# Fitting a nanobody to a HotDog domain

A tryptophan on a helix was the landmark of this site, with acidic residues to one side and a histidine-bearing loop to the other. It belonged to a HotDog ACOT-type domain-containing protein from Actinokineospora, and the binder was a 118-residue nanobody. Plausible as they may seem, all structures and binding effects here were computed, not measured.

Target sequence, possibly one domain of the protein: MFGSGRGTLLLELVDDVAWATAARHANGHAVTVTVEHMIFKNPTWAGDVVTAFAQVEGTGRTSMDIGVYVTAQRGASERVPVAEAHLVFVAVDSEGNPRTVPGVYPETEAEYAAARAVEIRREHRKTLRGALEQAR

Starting nanobody: QVQLQESGGGLVQAGGSLRLSCAASGYSISGYGMGWYRQAPGKEREFVAAISRRGFPVYADSVKGRFTISRDNAKNTVYLQMNSLKPEDTAVYYCAAHRLSIFGPDYWGQGTQVTVSS

This is the structural model for those sequences.
């Protein structure tokens, strides 16, 4: 059974690790501009060890697409996926203005798949925004 | 309102060490990512190190391996341990508290001078 604050803790972990990943890539501060989605796959329980892995999956000029993958383990049991999230960060300077970031260059099949997924999500975001504007 | 006060700066010879402290008041730092930045005369403020709310550190390439950021939420304080200091580390060092939201301000300290002589 989960208390009312467990979803909040998971969101904090996701945001925290995404921010650190974006800041490392940008060599500086970055701010969240979009939380595209978060999918909860399996429940967590009191006493679970929760681990998040994050990576930069795509970049624009000043933006970074961050994928976050959360797992849980109880004792010696097998790790299970708990959540997956995709966020967009923009690098900023000390005055809060957007600044450029290095690119990301996929090398493994998994990294290429992640990059394709970024492109798919970007395209669908445009399509959804257009459809919603037409419905107004 | 969050107020940040840096201390621990000073003059040190190359190869030496300093530990900077950033004490926060008016709010708990437990809800913030915290960072250290520096600005040398005539240069833009640059990132040095940051530490997430949960303690994940991030370092600029120029300081990795020499500097260590840490936080002590019970003392409401963030630290920057600076080892193997070089003359190019000379700057005013600023502490910052980073909000999670794209709205609302970052909070900055007044800065502390670090001078590394050759």
């Amino acid at each position: 059974m989960f208390g009312s604050g467990r979803g909040t803790l998971l969101l904090e972990l996701v945001d925290d690790v995404a921010w650190a990943t974006a800041a490392r890539h940008a060599n500086g501060h970055a701010v969240t501009v979009t939380v595209e989605h978060m999918i909860f796959k399996n429940p967590t329980w009191a006493g679970d060890v929760v681990t998040a892995f994050a990576q930069v999956e795509g970049t624009g000029r000043t933006s970074m697409d961050i994928g976050v993958y959360v797992t849980a383990q109880r004792g010696a049991s097998e790790r299970v996926p708990v959540a997956e999230a995709h966020l967009v960060f923009v690098a900023v300077d000390s005055e809060g203005n957007p600044r450029t970031v290095p690119g990301v260059y996929p090398e493994t099949e998994a990294e290429y798949a992640a990059a394709r997924a970024v492109e798919i999500r970007r395209e669908h975001r445009k399509t959804l925004r257009g459809a919603l504007e037409q419905a107004r | 309102q969050v107020q940040l006060q840096e201390s621990g700066g000073g003059l040190v010879q190359a190869g030496g060490s300093l530990r900077l402290s950033c004490a926060a008041s008016g709010y708990s730092i437990s809800g913030y990512g915290m960072g250290w930045y520096r600005q040398a005369p005539g240069k833009e403020r640059e990132f040095v190190a940051a530490i997430s709310r949960r303690g994940f550190p991030v370092y600029a390439d120029s300081v990795k391996g020499r500097f260590t950021i840490s936080r002590d939420n019970a003392k409401n304080t963030v630290y920057l341990q600076m080892n193997s200091l070089k003359p190019e580390d000379t700057a005013v060092y600023y502490c910052a508290a980073h909000r999670l939201s794209i709205f609302g301000p970052d909070y900055w300290g007044q800065g502390t001078q670090v001078t590394v002589s050759s």

Numbering ran sequentially along each chain, without an antibody scheme. At the start, the binder's CDR2 loop lay along the target helix carrying D16, W19 and R24, while CDR3 reached target H29 and the strand beyond it. Each trial made swaps in the working design, the best binder so far.

## The acidic helix and the H29 loop

Trial 1 examined R53→Y + F56→K, and predicted binding was greatly diminished. Binder R53 had formed salt bridges with target D15 and D16, while F56 had rested against target L13, D16 and V17. Losing both a charge pair and a nonpolar contact may have been costly, but the variant could not be placed reliably.

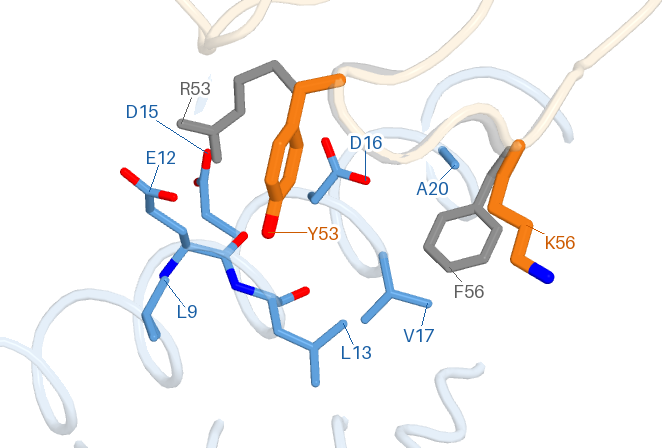
R53→Y + F56→K laid onto the earlier pose, with old side chains gray, new ones orange, and target residues, including D15, D16 and V17, blue. These views use one predicted model apiece and draw its polar contacts as dashes; only those that persist from model to model count as bonds in the text.

In trial 2, modelling said H98→F + G104→A weakened the interface severely. Binder H98 had hydrogen-bonded to target H29, which a phenylalanine side chain cannot do, and G104 had made no lasting contact. With no trustworthy pose, neither swap could be singled out.

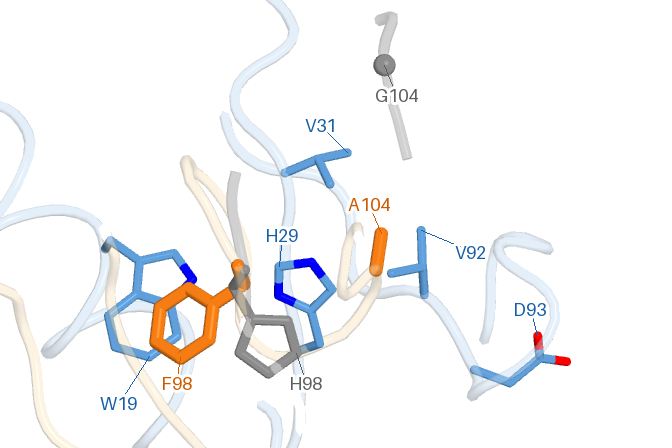
H98→F + G104→A laid onto the earlier pose near target W19, H29 and V31.

With F56→H + I102→H in trial 3, the predicted association seemed to hold. Binder H56 only grazed target A20, and H102 gave up the isoleucine's packing against target V31, T32 and V33. Neither original side chain looked essential, though the working design stayed unchanged.

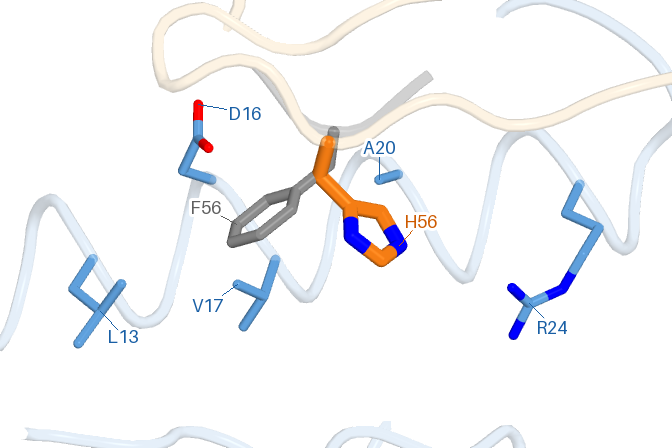
F56→H beside target L13, D16, V17 and A20.

Trial 4's variant, S52→E + R54→N, had far lower predicted affinity than the working design. Binder S52 had hydrogen-bonded to target D16 and touched W19, and R54 had made a backbone hydrogen bond with the same aspartate. No dependable pose emerged, but a glutamate so near that acid could have been repelled.

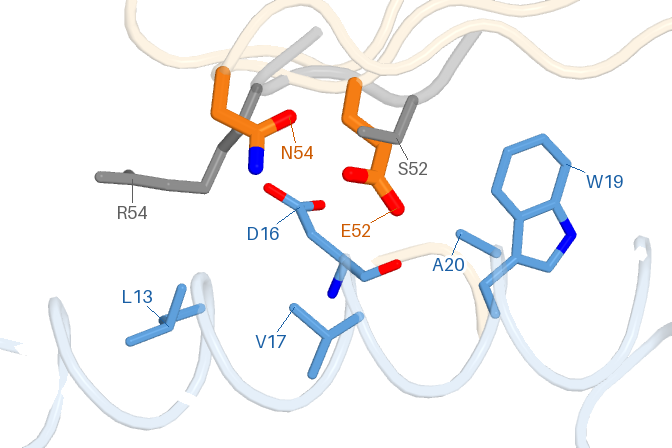
S52→E + R54→N near target L13, D16 and W19.

In the presence of R53→Y + I102→F, in trial 5, modelled binding appeared diminished. Binder Y53 hydrogen-bonded to the backbone of target E12 and still met D16, but the salt bridges were gone, and F102 found no stable partner. Binder S101 gained a hydrogen bond to target D15, while R54 lost its backbone bond to target D16.

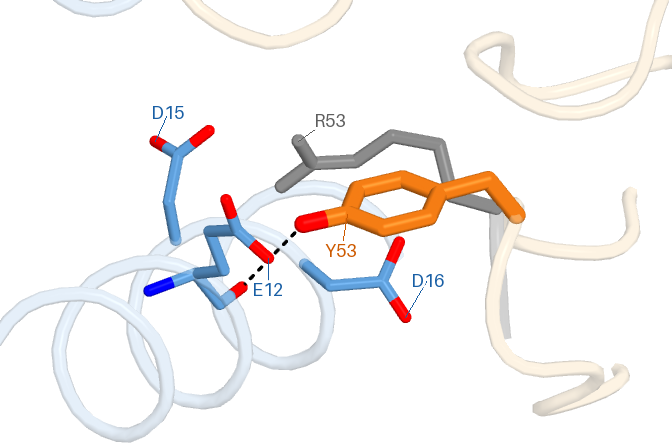
R53→Y among target E12, D15 and D16.

Trial 6 set S52→R + V58→D against the working design, and its computed binding was inferior. Binder R52 lay against target D16 and V17 without the serine's hydrogen bond. Binder D58 formed a salt bridge with target R24 but lost the valine's contact with A23. The pose shifted, suggesting that complementary charges could not replace the fit of two small side chains.

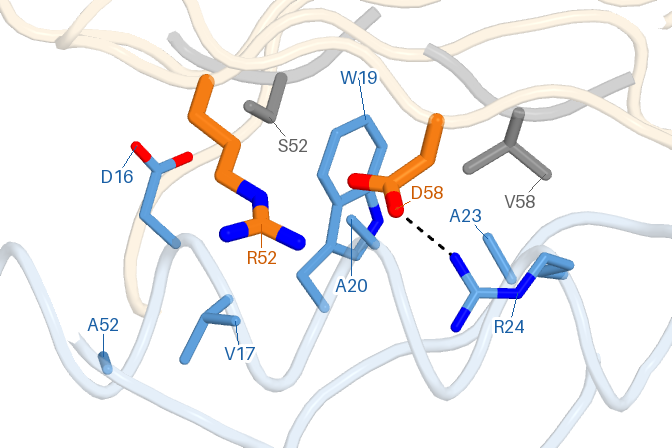
S52→R + V58→D along target D16, W19, A20, A23 and R24.

Trial 7 tested R53→Y + L100→F, which sharply reduced predicted binding. Binder Y53 again touched target D16 without salt bridges, F100 stayed as peripheral as the leucine, and binder I102 slipped off target V31. Every tyrosine variant at position 53 had fared poorly, hinting that the acidic patch preferred arginine, although that swap was never made alone.

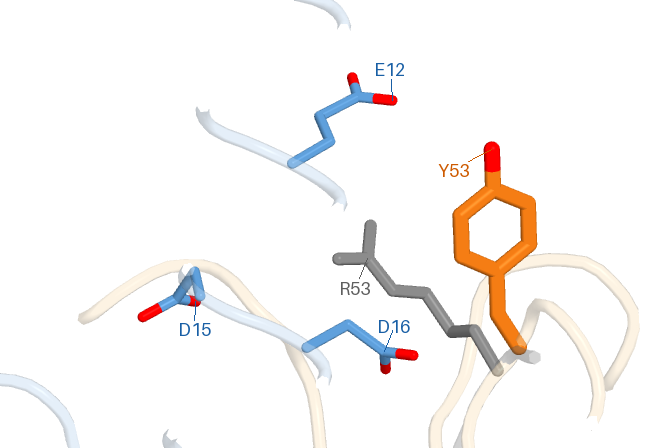
R53→Y facing target E12, D15 and D16.

## Around W19, H29 and S94

In trial 8, the model indicated that F56→L + H98→W strengthened the interface. Binder L56 settled against target V17 and A20, leaving L13. Binder W98 lost the histidine's hydrogen bond but packed against both target W19 and H29, so its larger ring plausibly bridged helix and loop. Elsewhere, binder Y37, V58 and D61 gained contacts with target S94, W19 and N27, respectively. The swaps could not be credited separately, and both entered the working design.

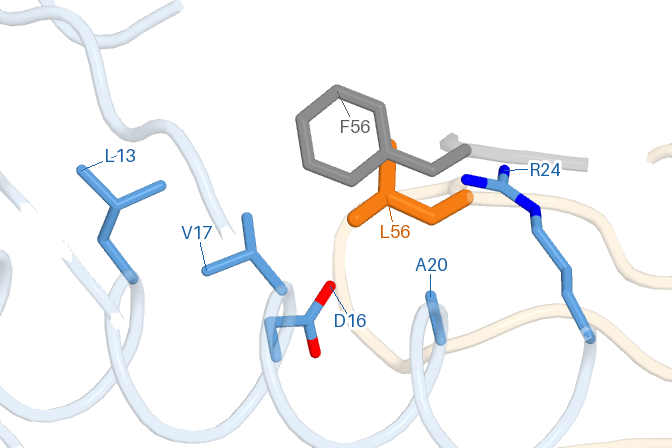
F56→L beside target L13, V17 and A20.

With Y59→T + P105→Y in trial 9, the computed association seemed to improve. Binder position 59 only brushed target N27 before and after. Binder P105 had scarcely reached target S94, whereas Y105 lay against both H29 and S94. That made the tyrosine the likelier contributor, though no variant isolated it. Both swaps were carried forward.

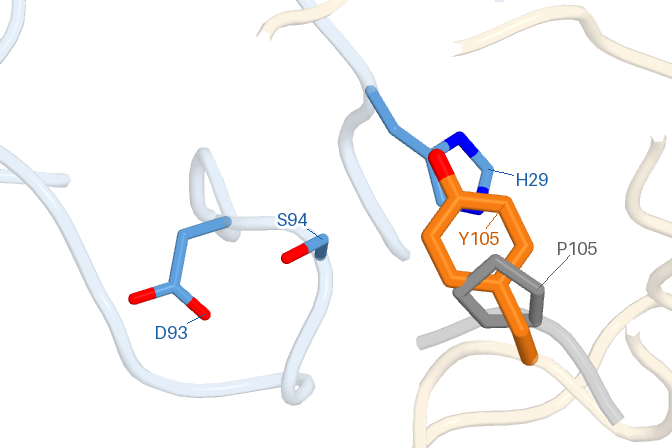
P105→Y with target H29, D93 and S94.

## The helix face at A20, A23 and R24

Trial 10's variant, L56→I + V58→G, had much lower predicted affinity than the working design. Binder L56 had by then covered target D16, V17 and A20, and V58 had covered target W19, A20, A23 and R24. The variant's placement was uncertain, but glycine presumably left that largely nonpolar patch bare.

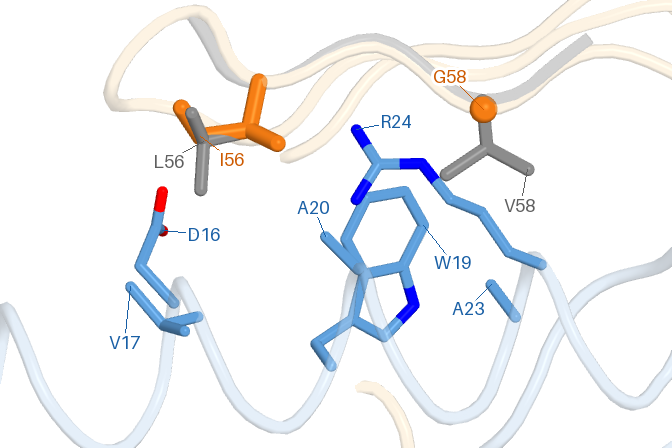
L56→I + V58→G laid onto the earlier pose by target V17, W19, A20 and A23.

With V58→I + L100→V present in trial 11, modelled binding appeared reduced. Binder I58 kept target A20, A23 and R24 but lost W19, as did binder A50. Binder V100 picked up target W19 and a backbone hydrogen bond to T32, apparently without compensating. Even one extra carbon at position 58 may have disturbed the fit.

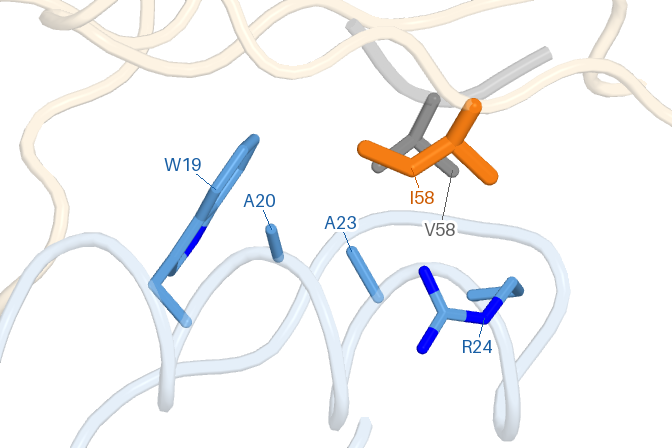
V58→I near target W19, A20, A23 and R24.

Trial 12 compared P57→G + G104→S with the working design, and predicted binding was indistinguishable. Binder G57 lost the proline's backbone hydrogen bond to target R24, while S104 merely skimmed target H29, V31, V92 and G96. A gained contact between binder I102 and target T32 may have offset the loss. Neither swap was kept.

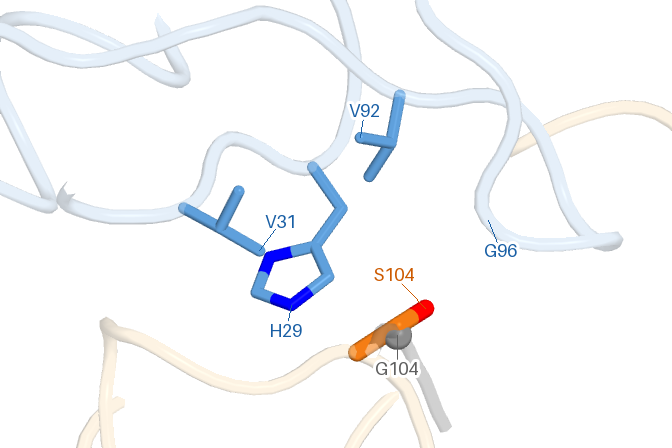
G104→S near target H29, V31, V92 and G96.

## D16 and the rim of the site

Trial 13 examined R54→I + Y105→W, and computed binding was essentially unaffected. Binder I54 traded the arginine's salt bridge with target E12 for packing against L13 and a backbone hydrogen bond to D16. Binder W105 held target H29 but released S94. The exchanges seemed to balance, and the working design stood.

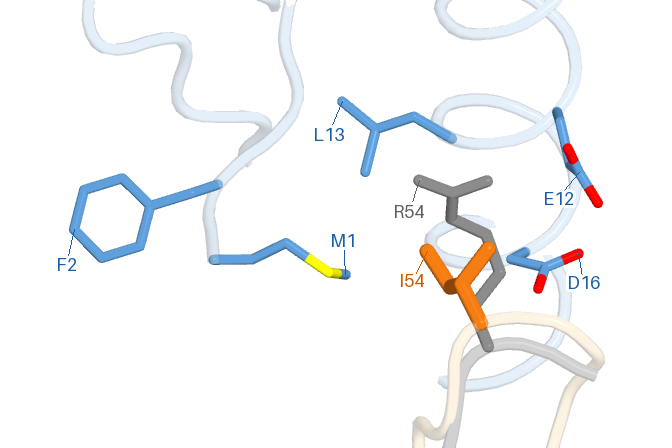
R54→I beside target E12, L13 and D16.

In trial 14, the prediction was that S52→T + P57→S weakened the interface. Binder T52 touched target D16 and W19 but lacked the serine's hydrogen bond. Binder S57 retained the backbone bond to target R24, while binder F47 lost contact with target N27. The missing bond at position 52 was a plausible cause, even though binder R53 regained a salt bridge with target D16.

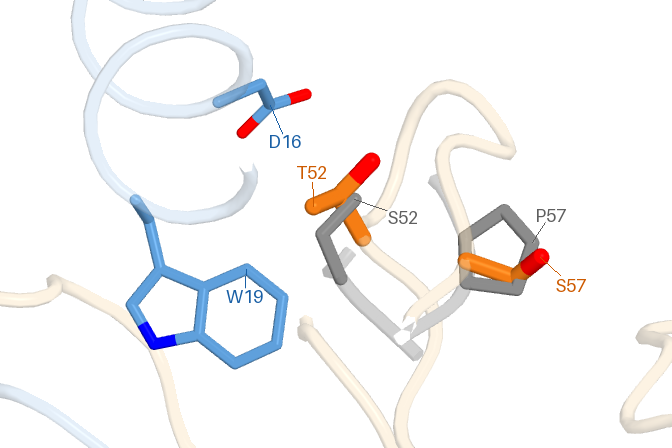
S52→T + P57→S with target D16 and W19.

With T59→R + L100→T in trial 15, the modelled association seemed to hold steady. Binder positions 59 and 100 still made only glancing contact with target N27 and D15, respectively, which probably explained the indifference. The swaps were not adopted.

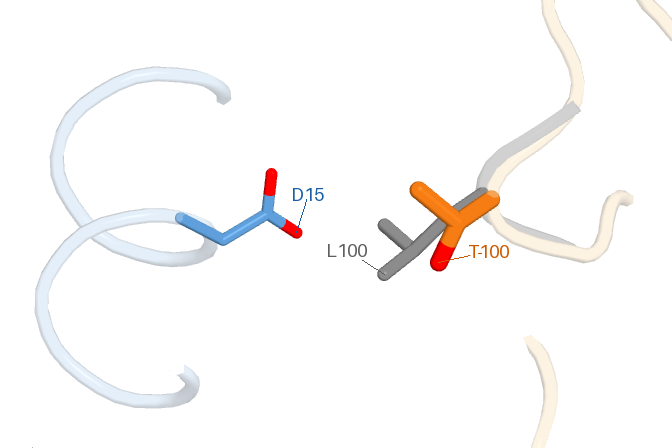
L100→T near target D15.

## The whole interface

The best design came from trial 9 and carried F56→L + Y59→T + H98→W + P105→Y. Its predicted binding was far better than the starting nanobody's, and its interface was modelled with confidence.

Final nanobody: QVQLQESGGGLVQAGGSLRLSCAASGYSISGYGMGWYRQAPGKEREFVAAISRRGLPVTADSVKGRFTISRDNAKNTVYLQMNSLKPEDTAVYYCAAWRLSIFGYDYWGQGTQVTVSS

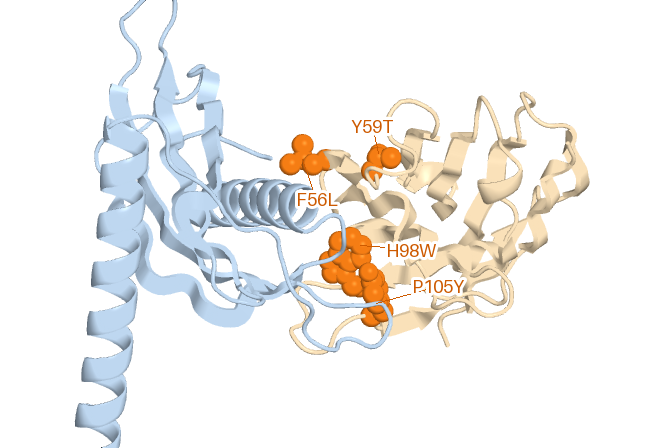
The final complex, with the target pale blue, the binder pale orange and the side chains that differ from the start as orange spheres.

Along the target helix, the predictions favored a close-fitting CDR2: serine at binder position 52 to hydrogen-bond with target D16, leucine at 56 against target V17 and A20, and valine at 58 over target W19, A20, A23 and R24. In CDR3 they favored large aromatics, with tryptophan at 98 spanning target W19 and H29, and tyrosine or perhaps tryptophan at 105 against target H29. The binder's framework completed the interface, with F47 and D61 at target N27, and Y37, R45 and W108 around target S94.

The predictions argued against enlarging binder S52, changing the size or charge of V58, or replacing R53 with tyrosine, although that arginine was not among the final design's steady contacts. Binder position 59 looked permissive, while 54, 57, 100, 102 and 104 each tolerated at least one alternative. Because swaps always came in pairs, each of these single-position preferences remained an inference.